Interviewer: The target is a putative excisionase from Alphaproteobacteria: MKALADGLGTKSMNEPYLCSVSDAAKMLGVGRTKLYDMIAKGEILSMQIGTRRLVKVASIRALIERLTGGAA

The starting binder is a nanobody of 120 residues: QVQLVESGGGLVQPGGSLRLSCAASGFPLEYNLMTWVRQAPGKGPEWIAVIVGNIKLHRTDSTKGRFTISRDNAKNTLYLQMTSLKPEDTALYYCAKLHVASGRLEIAYRGPGTQVTVSS

Predicted complex (target, then binder):
């Protein structure tokens, strides 16, 4: 998993990290088509950087936390 | 072919420690969603914690702070470090590979498990 850091001379150690769509799909055990569907539904958050779409790793964490935390 | 084999269980006194291992073959652990689950007689399964990449999430409140999930990518082995063990931690412990299906986490593969018994 790769993360991008703010390179403008000001850093926050709690900044969101980004990963590729391919890596996000692997982490969730889904195909790319399903991952894009999840992005479209807002279940996974992404952003466009240049011509690349990257997934916010925090949204992957939030999804996994929600899906594991739903058991009572 | 996917295979998960747990080891490291046994009999331990209250307050003791154990480290469980889950050797995986057929897929790399690093970018796969993995969990430890325990099953005690007469109780439903309890998911202890999940791990994928650098994400670790603990699930069972009674084990939070005492049990730690971790992974060694070079050995392709998942671990559960258990400390301050209590009799209520007695259970069959197994590791499992998960996937997201139909809006929930589902077990894709599991191992046979390793028994942990905490008794005086």
């Amino acid at each position: 998993m790769k993360a991008l850091a703010d390179g403008l001379g000001t850093k926050s150690m709690n900044e969101p990290y980004l990963c590729s769509v391919s890596d996000a799909a692997k982490m969730l055990g889904v195909g790319r088509t399903k991952l894009y569907d999840m992005i479209a539904k807002g279940e996974i958050l992404s952003m466009q950087i240049g011509t690349r779409r990257l997934v916010k790793v925090a949204s992957i964490r939030a999804l996994i936390e929600r899906l594991t935390g739903g058991a009572a | 072919q996917v295979q998960l084999v747990e080891s490291g269980g046994g009999l331990v006194q209250p307050g003791g420690s154990l480290r469980l291992s889950c050797a995986a073959s057929g897929f790399p652990l690093e970018y796969n969603l993995m969990t430890w689950v325990r099953q005690a007689p007469g109780k439903g399964p309890e998911w202890i914690a999940v791990i994928v990449g650098n994400i670790k999430l603990h699930r069972t409140d009674s084990t939070k702070g005492r049990f730690t999930i971790s992974r060694d990518n070079a050995k392709n082995t998942l671990y559960l470090q258990m400390t301050s063990l209590k009799p209520e931690d007695t259970a069959l412990y197994y590791c499992a590979k998960l996937h997201v299906a139909s809006g929930r986490l589902e077990i894709a593969y599991r191992g046979p498990g390793t028994q942990v018994t905490v008794s005086s």

Where do they meet?

Designer: Mainly on the target's helices. Binder Tyr31 and Val52 lie against target Met27, while binder Leu33, Val50, Ile55, Leu57, Arg59 and Leu105 cover the target's stretch from Arg61 to Thr68. Binder Val100 makes a backbone hydrogen bond with target Leu28. Numbering is sequential along each chain, with no antibody scheme. All structures and outcomes here are computed predictions, untested by experiment. Each trial mutates the best binder so far, called the reference.

Interviewer: Is His99 to Asn, in CDR3, bad news for binding?

Designer: Neither good nor bad, by the prediction. Histidine rests against target Gly29, and the smaller, also polar asparagine does the same. The ring appears dispensable for that contact, and the starting design remains the reference.

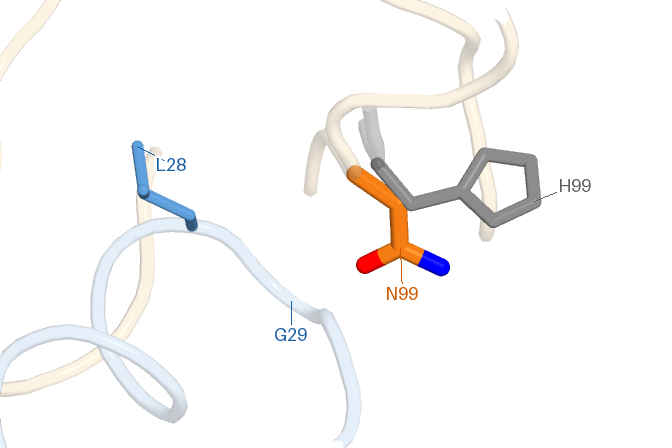
His99 to Asn, with the old side chain gray, the new one orange, and target Leu28 and Gly29 blue. Each close-up shows one of several predicted models, with close polar atoms joined by dashes; the discussion ignores those that don't recur across predictions.

Interviewer: Compare the Arg104 to Pro variant with the reference: which binds more tightly?

Designer: Neither; they look equivalent in the models. This CDR3 arginine only grazes target Leu67, and proline makes no lasting contact. Elsewhere, binder Tyr31 gains contact with target Lys26, and binder Tyr31 and Asn54 hydrogen bond to the target backbone at Met27 and Asn14, respectively. Binder Val50 loses target Thr68. These shifts may offset each other, and Arg104 stays.

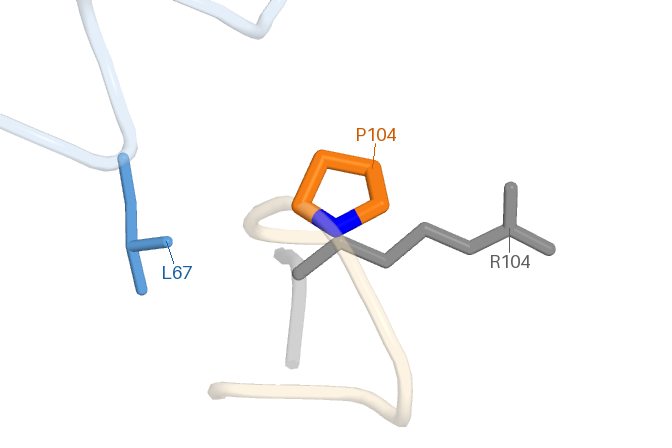
Arg104 to Pro, shown with target Leu67.

Interviewer: Could Leu33 to Ile, in CDR1, boost affinity?

Designer: No, it is predicted to reduce binding. Leucine makes a hydrophobic contact with target Ile64, and the variant cannot be placed reliably on the target. Isoleucine is equally greasy but branches nearer the backbone, a shape that may fit poorly in this reference. Leu33 stays.

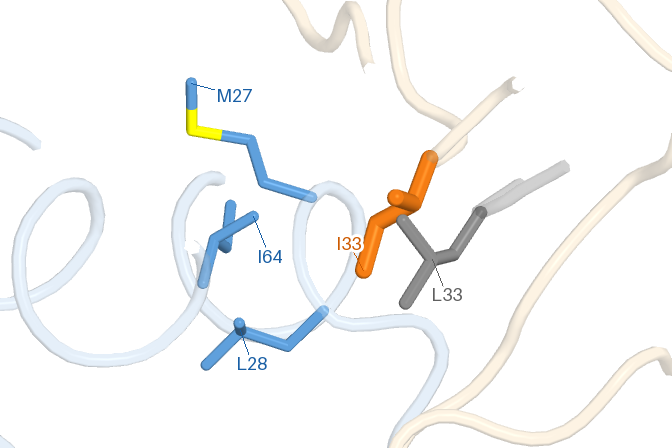
Leu33 to Ile, with target Met27, Leu28 and Ile64.

Interviewer: What happens to binding when the binder carries Leu33 to Val?

Designer: Predicted binding deteriorates, so the mutation is dropped. Valine branches early too, and it is shorter, so it might fall short of target Ile64. Without a trustworthy model of this complex, that remains an inference.

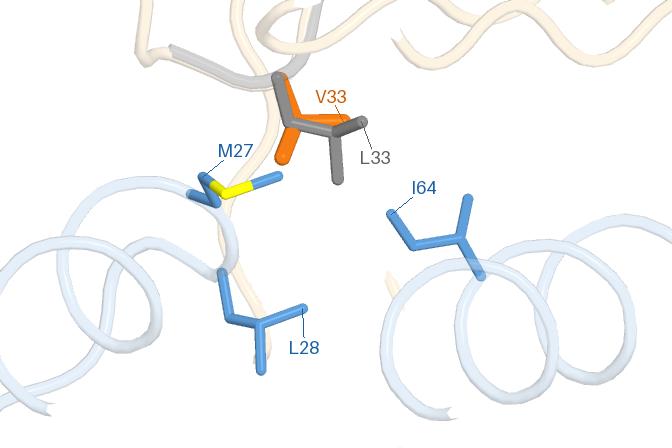
Leu33 to Val, laid onto the reference's pose, with target Met27, Leu28 and Ile64.

Interviewer: Is Ile55 to Gln, in CDR2, bad news?

Designer: Yes, binding is expected to weaken. Isoleucine lies against target Arg61, whose side chain offers a hydrocarbon stem as well as a charged tip. A polar amide may suit that surface less, though the variant's contacts are uncertain. Ile55 stays.

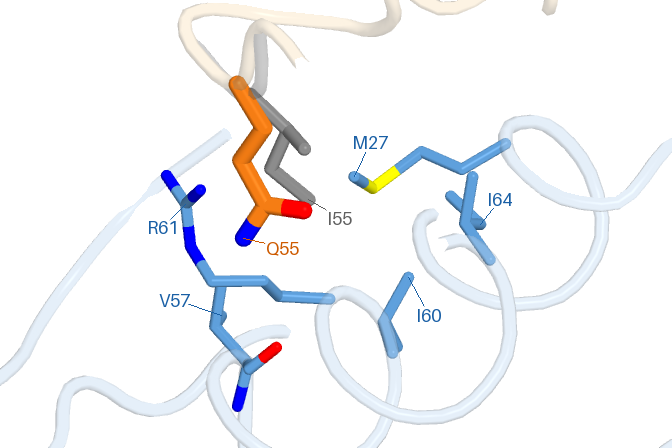
Ile55 to Gln, laid onto the reference's pose, with target Met27, Val57, Ile60, Arg61 and Ile64.

Interviewer: Which binds more tightly, the Tyr31 to Phe variant or the reference?

Designer: Neither; their predicted binding is about equal. This CDR1 ring sits against target Met27, and without its hydroxyl it keeps that contact and adds target Lys26. The hydroxyl seems to contribute little, and the reference is unchanged.

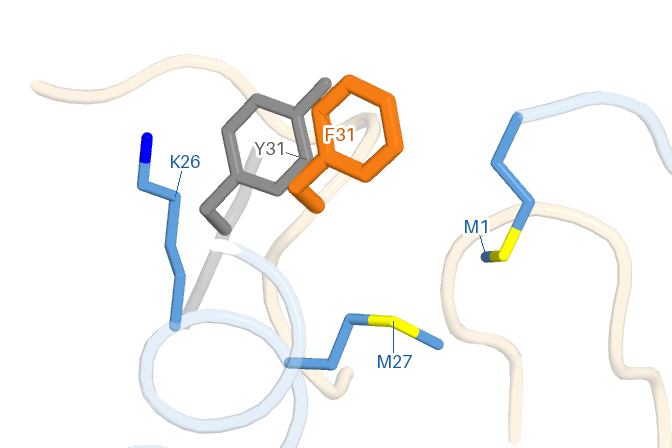
Tyr31 to Phe, with target Met1, Lys26 and Met27.

Interviewer: Could Leu33 to His strengthen binding?

Designer: No, modelled binding falls, and the mutation is set aside. A polar ring replaces the aliphatic side chain that meets target Ile64, and no dependable arrangement emerges. Burying histidine's nitrogens without hydrogen-bond partners would be costly, which may be the trouble here.

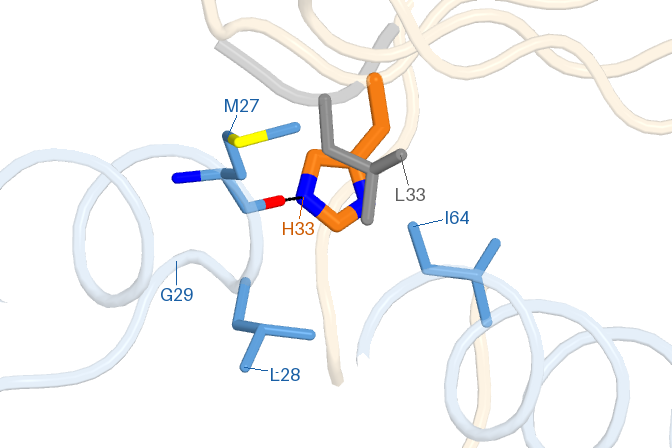
Leu33 to His, with target Met27, Leu28, Gly29 and Ile64.

Interviewer: What happens with Leu57 to Met, in CDR2?

Designer: Binding is predicted to stay level. Leucine touches target Ile64 and Glu65; methionine keeps both and reaches target Arg61. Binder Tyr31 also gains a backbone hydrogen bond with target Met27. A flexible hydrophobic chain seems acceptable here, but the added contacts bring no clear benefit, so Leu57 stays.

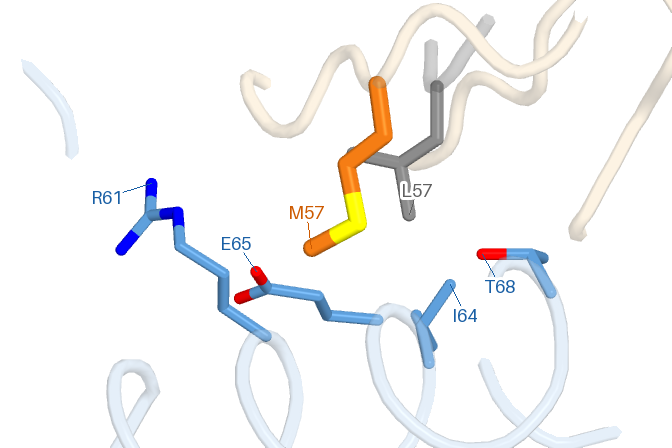
Leu57 to Met, with target Arg61, Ile64, Glu65 and Thr68.

Interviewer: Is Leu57 to His, together with Leu105 to Pro in CDR3, bad news?

Designer: Yes, the pair lowers predicted binding and is not kept. Binder Leu57 covers target Ile64 and Glu65, and binder Leu105 covers target Leu67. The variant's placement is unclear. Either mutation could spoil the hydrophobic fit along this helix, and the trial cannot separate them.

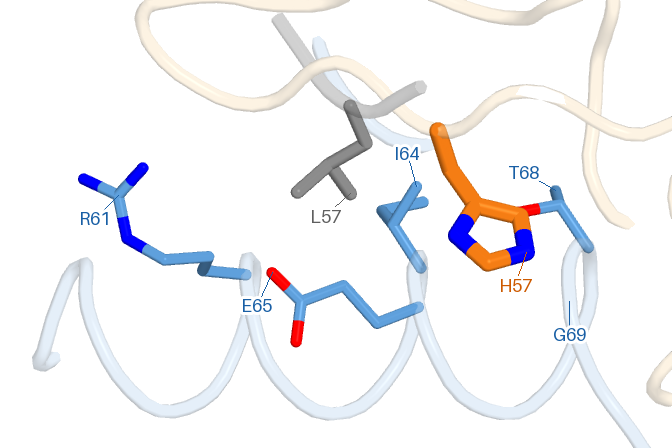
Leu57 to His, with target Arg61, Ile64, Glu65, Thr68 and Gly69.

Interviewer: Compare a variant carrying Tyr31 to Asn and Leu105 to Ile with the reference: which binds more tightly?

Designer: The variant, by the prediction, and it becomes the reference with both mutations. Where tyrosine leans on target Met27, asparagine only brushes target Met1, Lys2, Lys26 and Met27. Binder Ile105 keeps leucine's contact with target Leu67 and adds target Ile64. Broader hydrophobic coverage is a plausible reason, but neither mutation can take the credit alone.

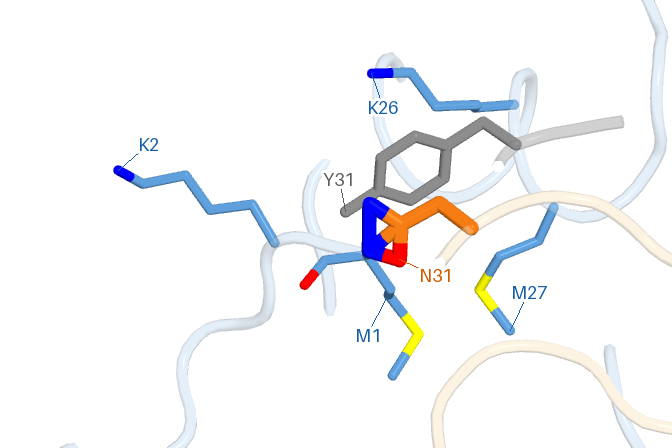
Tyr31 to Asn, with target Met1, Lys2, Lys26 and Met27.

Interviewer: Could Ile105 to Pro boost affinity?

Designer: No, it is expected to reduce binding, so Ile105 stays. Isoleucine spans target Ile64 and Leu67, whereas the proline variant finds no convincing fit. Proline has less reach and constrains the backbone, and either property might disturb how CDR3 meets the helix.

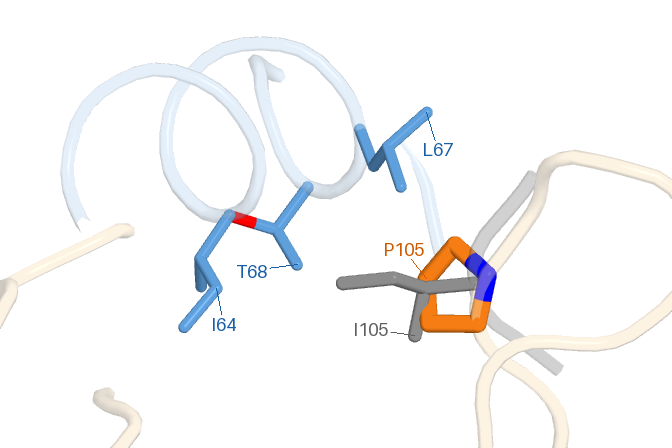
Ile105 to Pro, with target Ile64, Leu67 and Thr68.

Interviewer: What happens when the binder carries Ile105 to Trp?

Designer: Predicted binding deteriorates sharply, and the reference stands. The new contacts cannot be read with confidence, but the large indole may not fit where isoleucine meets target Ile64 and Leu67. Being hydrophobic is apparently not enough at this position.

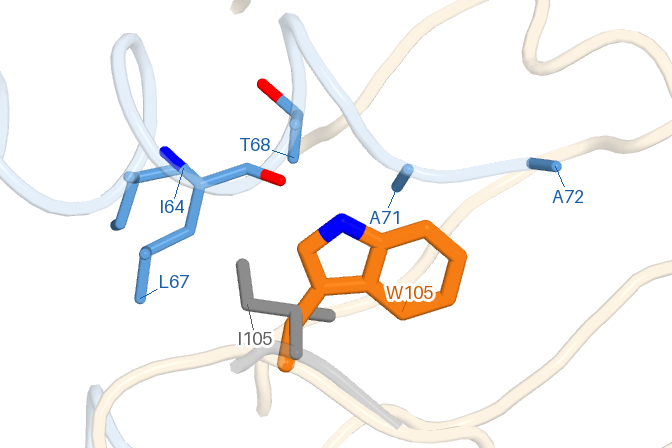
Ile105 to Trp, laid onto the reference's pose, with target Ile64, Leu67, Thr68, Ala71 and Ala72.

Interviewer: Is Leu57 to Trp with Ile105 to Val bad news?

Designer: Yes, computed binding is far worse, and neither is kept. In this reference, binder Leu57 meets target Arg61, Ile64 and Glu65. Tryptophan might crowd that surface, while valine offers less side chain to target Ile64 and Leu67. With paired mutations and an uncertain structure, the cause stays open.

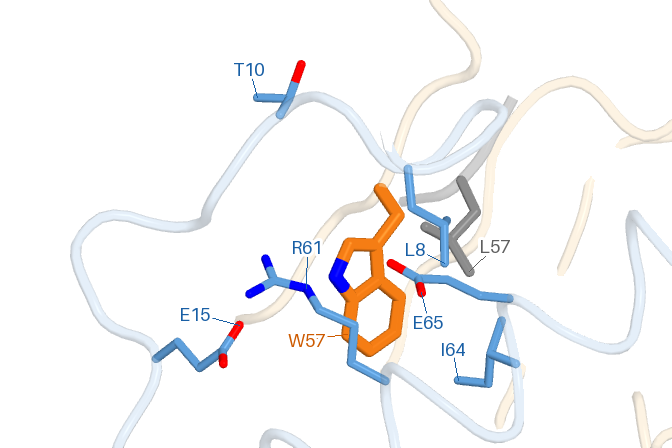
Leu57 to Trp, with target residues including Arg61, Ile64 and Glu65.

Interviewer: Which binds more tightly, the Val100 to Lys variant or the reference?

Designer: Neither; the predictions are alike. This CDR3 position keeps its backbone hydrogen bond with target Leu28 and its contact with target Leu67. Lysine gives up valine's packing against target Leu28, but reaches target Met38 and Leu63 and forms a salt bridge with target Glu43. The cost of ordering and desolvating lysine may cancel those gains. Val100 stays.

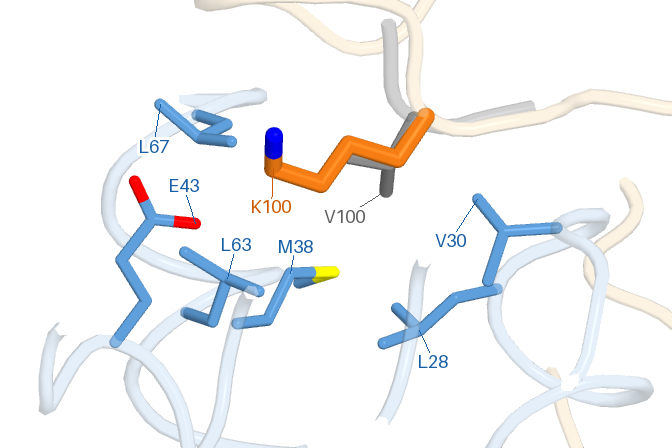
Val100 to Lys, with target Leu28, Val30, Met38, Glu43, Leu63 and Leu67.

Interviewer: Could His99 to Asn boost binding in the current reference?

Designer: Yes, predicted binding improves, and the mutation is carried forward. Position 99 still rests on target Gly29, so the local contact does not explain it. The gains are in the binder's framework: Val37 touches target Ala72, Pro45 makes a backbone hydrogen bond with that alanine, and Trp47 hydrogen bonds to the backbone of target Gly70. Binder Ile105 loses target Ile64. A better hold on the target's tail may be why a previously neutral mutation now helps.

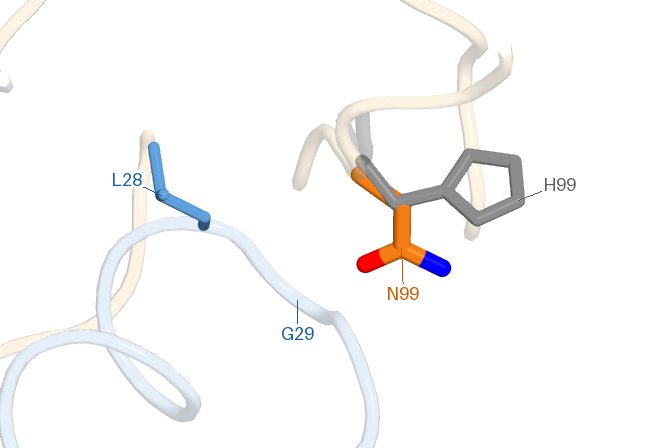
His99 to Asn, with target Leu28 and Gly29.

Interviewer: What happens with Leu98 to Phe and Gly103 to Ser, both in CDR3?

Designer: Modelled binding deteriorates greatly, and both are dropped. Position 98 trades a faint contact with target Leu28 for one with target Thr68. Position 103 still skims target Leu67, and now target Glu43 too. Binder Leu33 gains target Leu28, but binder Trp47 loses target Ala71, and binder Pro45 and Arg59 lose their hydrogen bonds to the target backbone at Ala72 and Thr68. Added bulk at either position may shift the loop and loosen the target's tail.

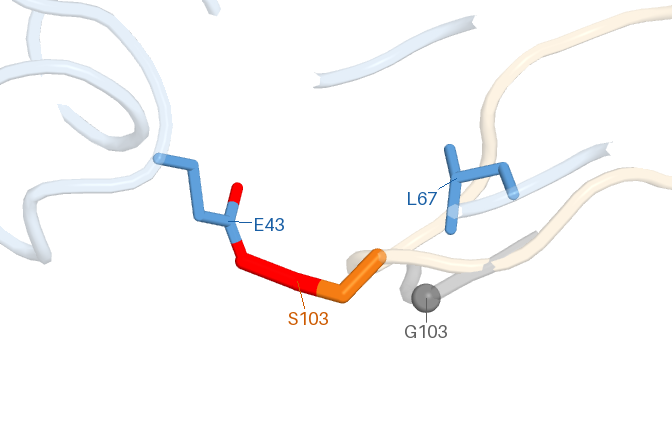
Gly103 to Ser, with target Glu43 and Leu67.

Interviewer: Is Leu33 to Ile bad news for the current reference?

Designer: No, the prediction makes it good news, and it is kept. The side chain switches from target Ile64 to target Leu28. Binder Ile55 gains target Met27, and binder Ile105 gains target Thr68. Binder Asn54 and Arg59 lose hydrogen bonds to the target backbone at Asn14 and Thr68, and binder Asn99 leaves target Gly29. Better hydrophobic packing may outweigh those losses. Since the same mutation is unfavorable in the starting design, its value appears to depend on the mutations made since.

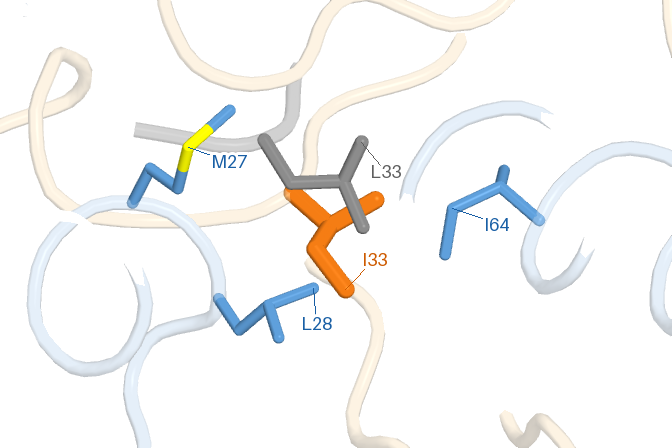
Leu33 to Ile, with target Met27, Leu28 and Ile64.

Interviewer: Which design is best overall?

Designer: The one carrying Tyr31 to Asn, Leu33 to Ile, His99 to Asn and Leu105 to Ile. Its predicted binding is far better than the starting design's, and its interface is modelled with confidence. Its sequence is: QVQLVESGGGLVQPGGSLRLSCAASGFPLENNIMTWVRQAPGKGPEWIAVIVGNIKLHRTDSTKGRFTISRDNAKNTLYLQMTSLKPEDTALYYCAKLNVASGRIEIAYRGPGTQVTVSS

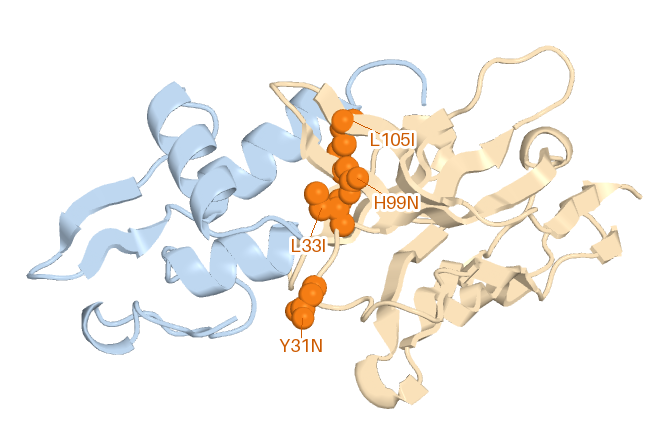
The final complex, with the target pale blue, the binder pale orange, and side chains that differ from the start as orange spheres.

Interviewer: What does this target want from a binder?

Designer: The predictions favor moderately sized aliphatic side chains against its helices. Binder Ile33 meets target Leu28, binder Ile55 meets target Met27, Val57, Ile60 and Arg61, binder Leu57 meets target Arg61 and Ile64, and binder Ile105 meets target Leu67 and Thr68. Binder Val50 and Val52 fill in at target Ile64 and Met27.

Around that core, binder Arg59 hydrogen bonds to target Glu65 and Thr68, and the backbone of binder Gly103 to target Glu43. The binder's Val37, Pro45 and Trp47 hold the target's tail. Asparagine suits binder positions 31 and 99 in this combination, while Met57 and Lys100 are tolerated where tried.

The predictions disfavor histidine or valine at binder position 33, glutamine at 55, and proline or tryptophan at 105. Histidine or tryptophan at 57, Phe98, Ser103 and Val105 are suspect, though seen only in pairs. They also favor revisiting a conservative mutation once other positions have changed.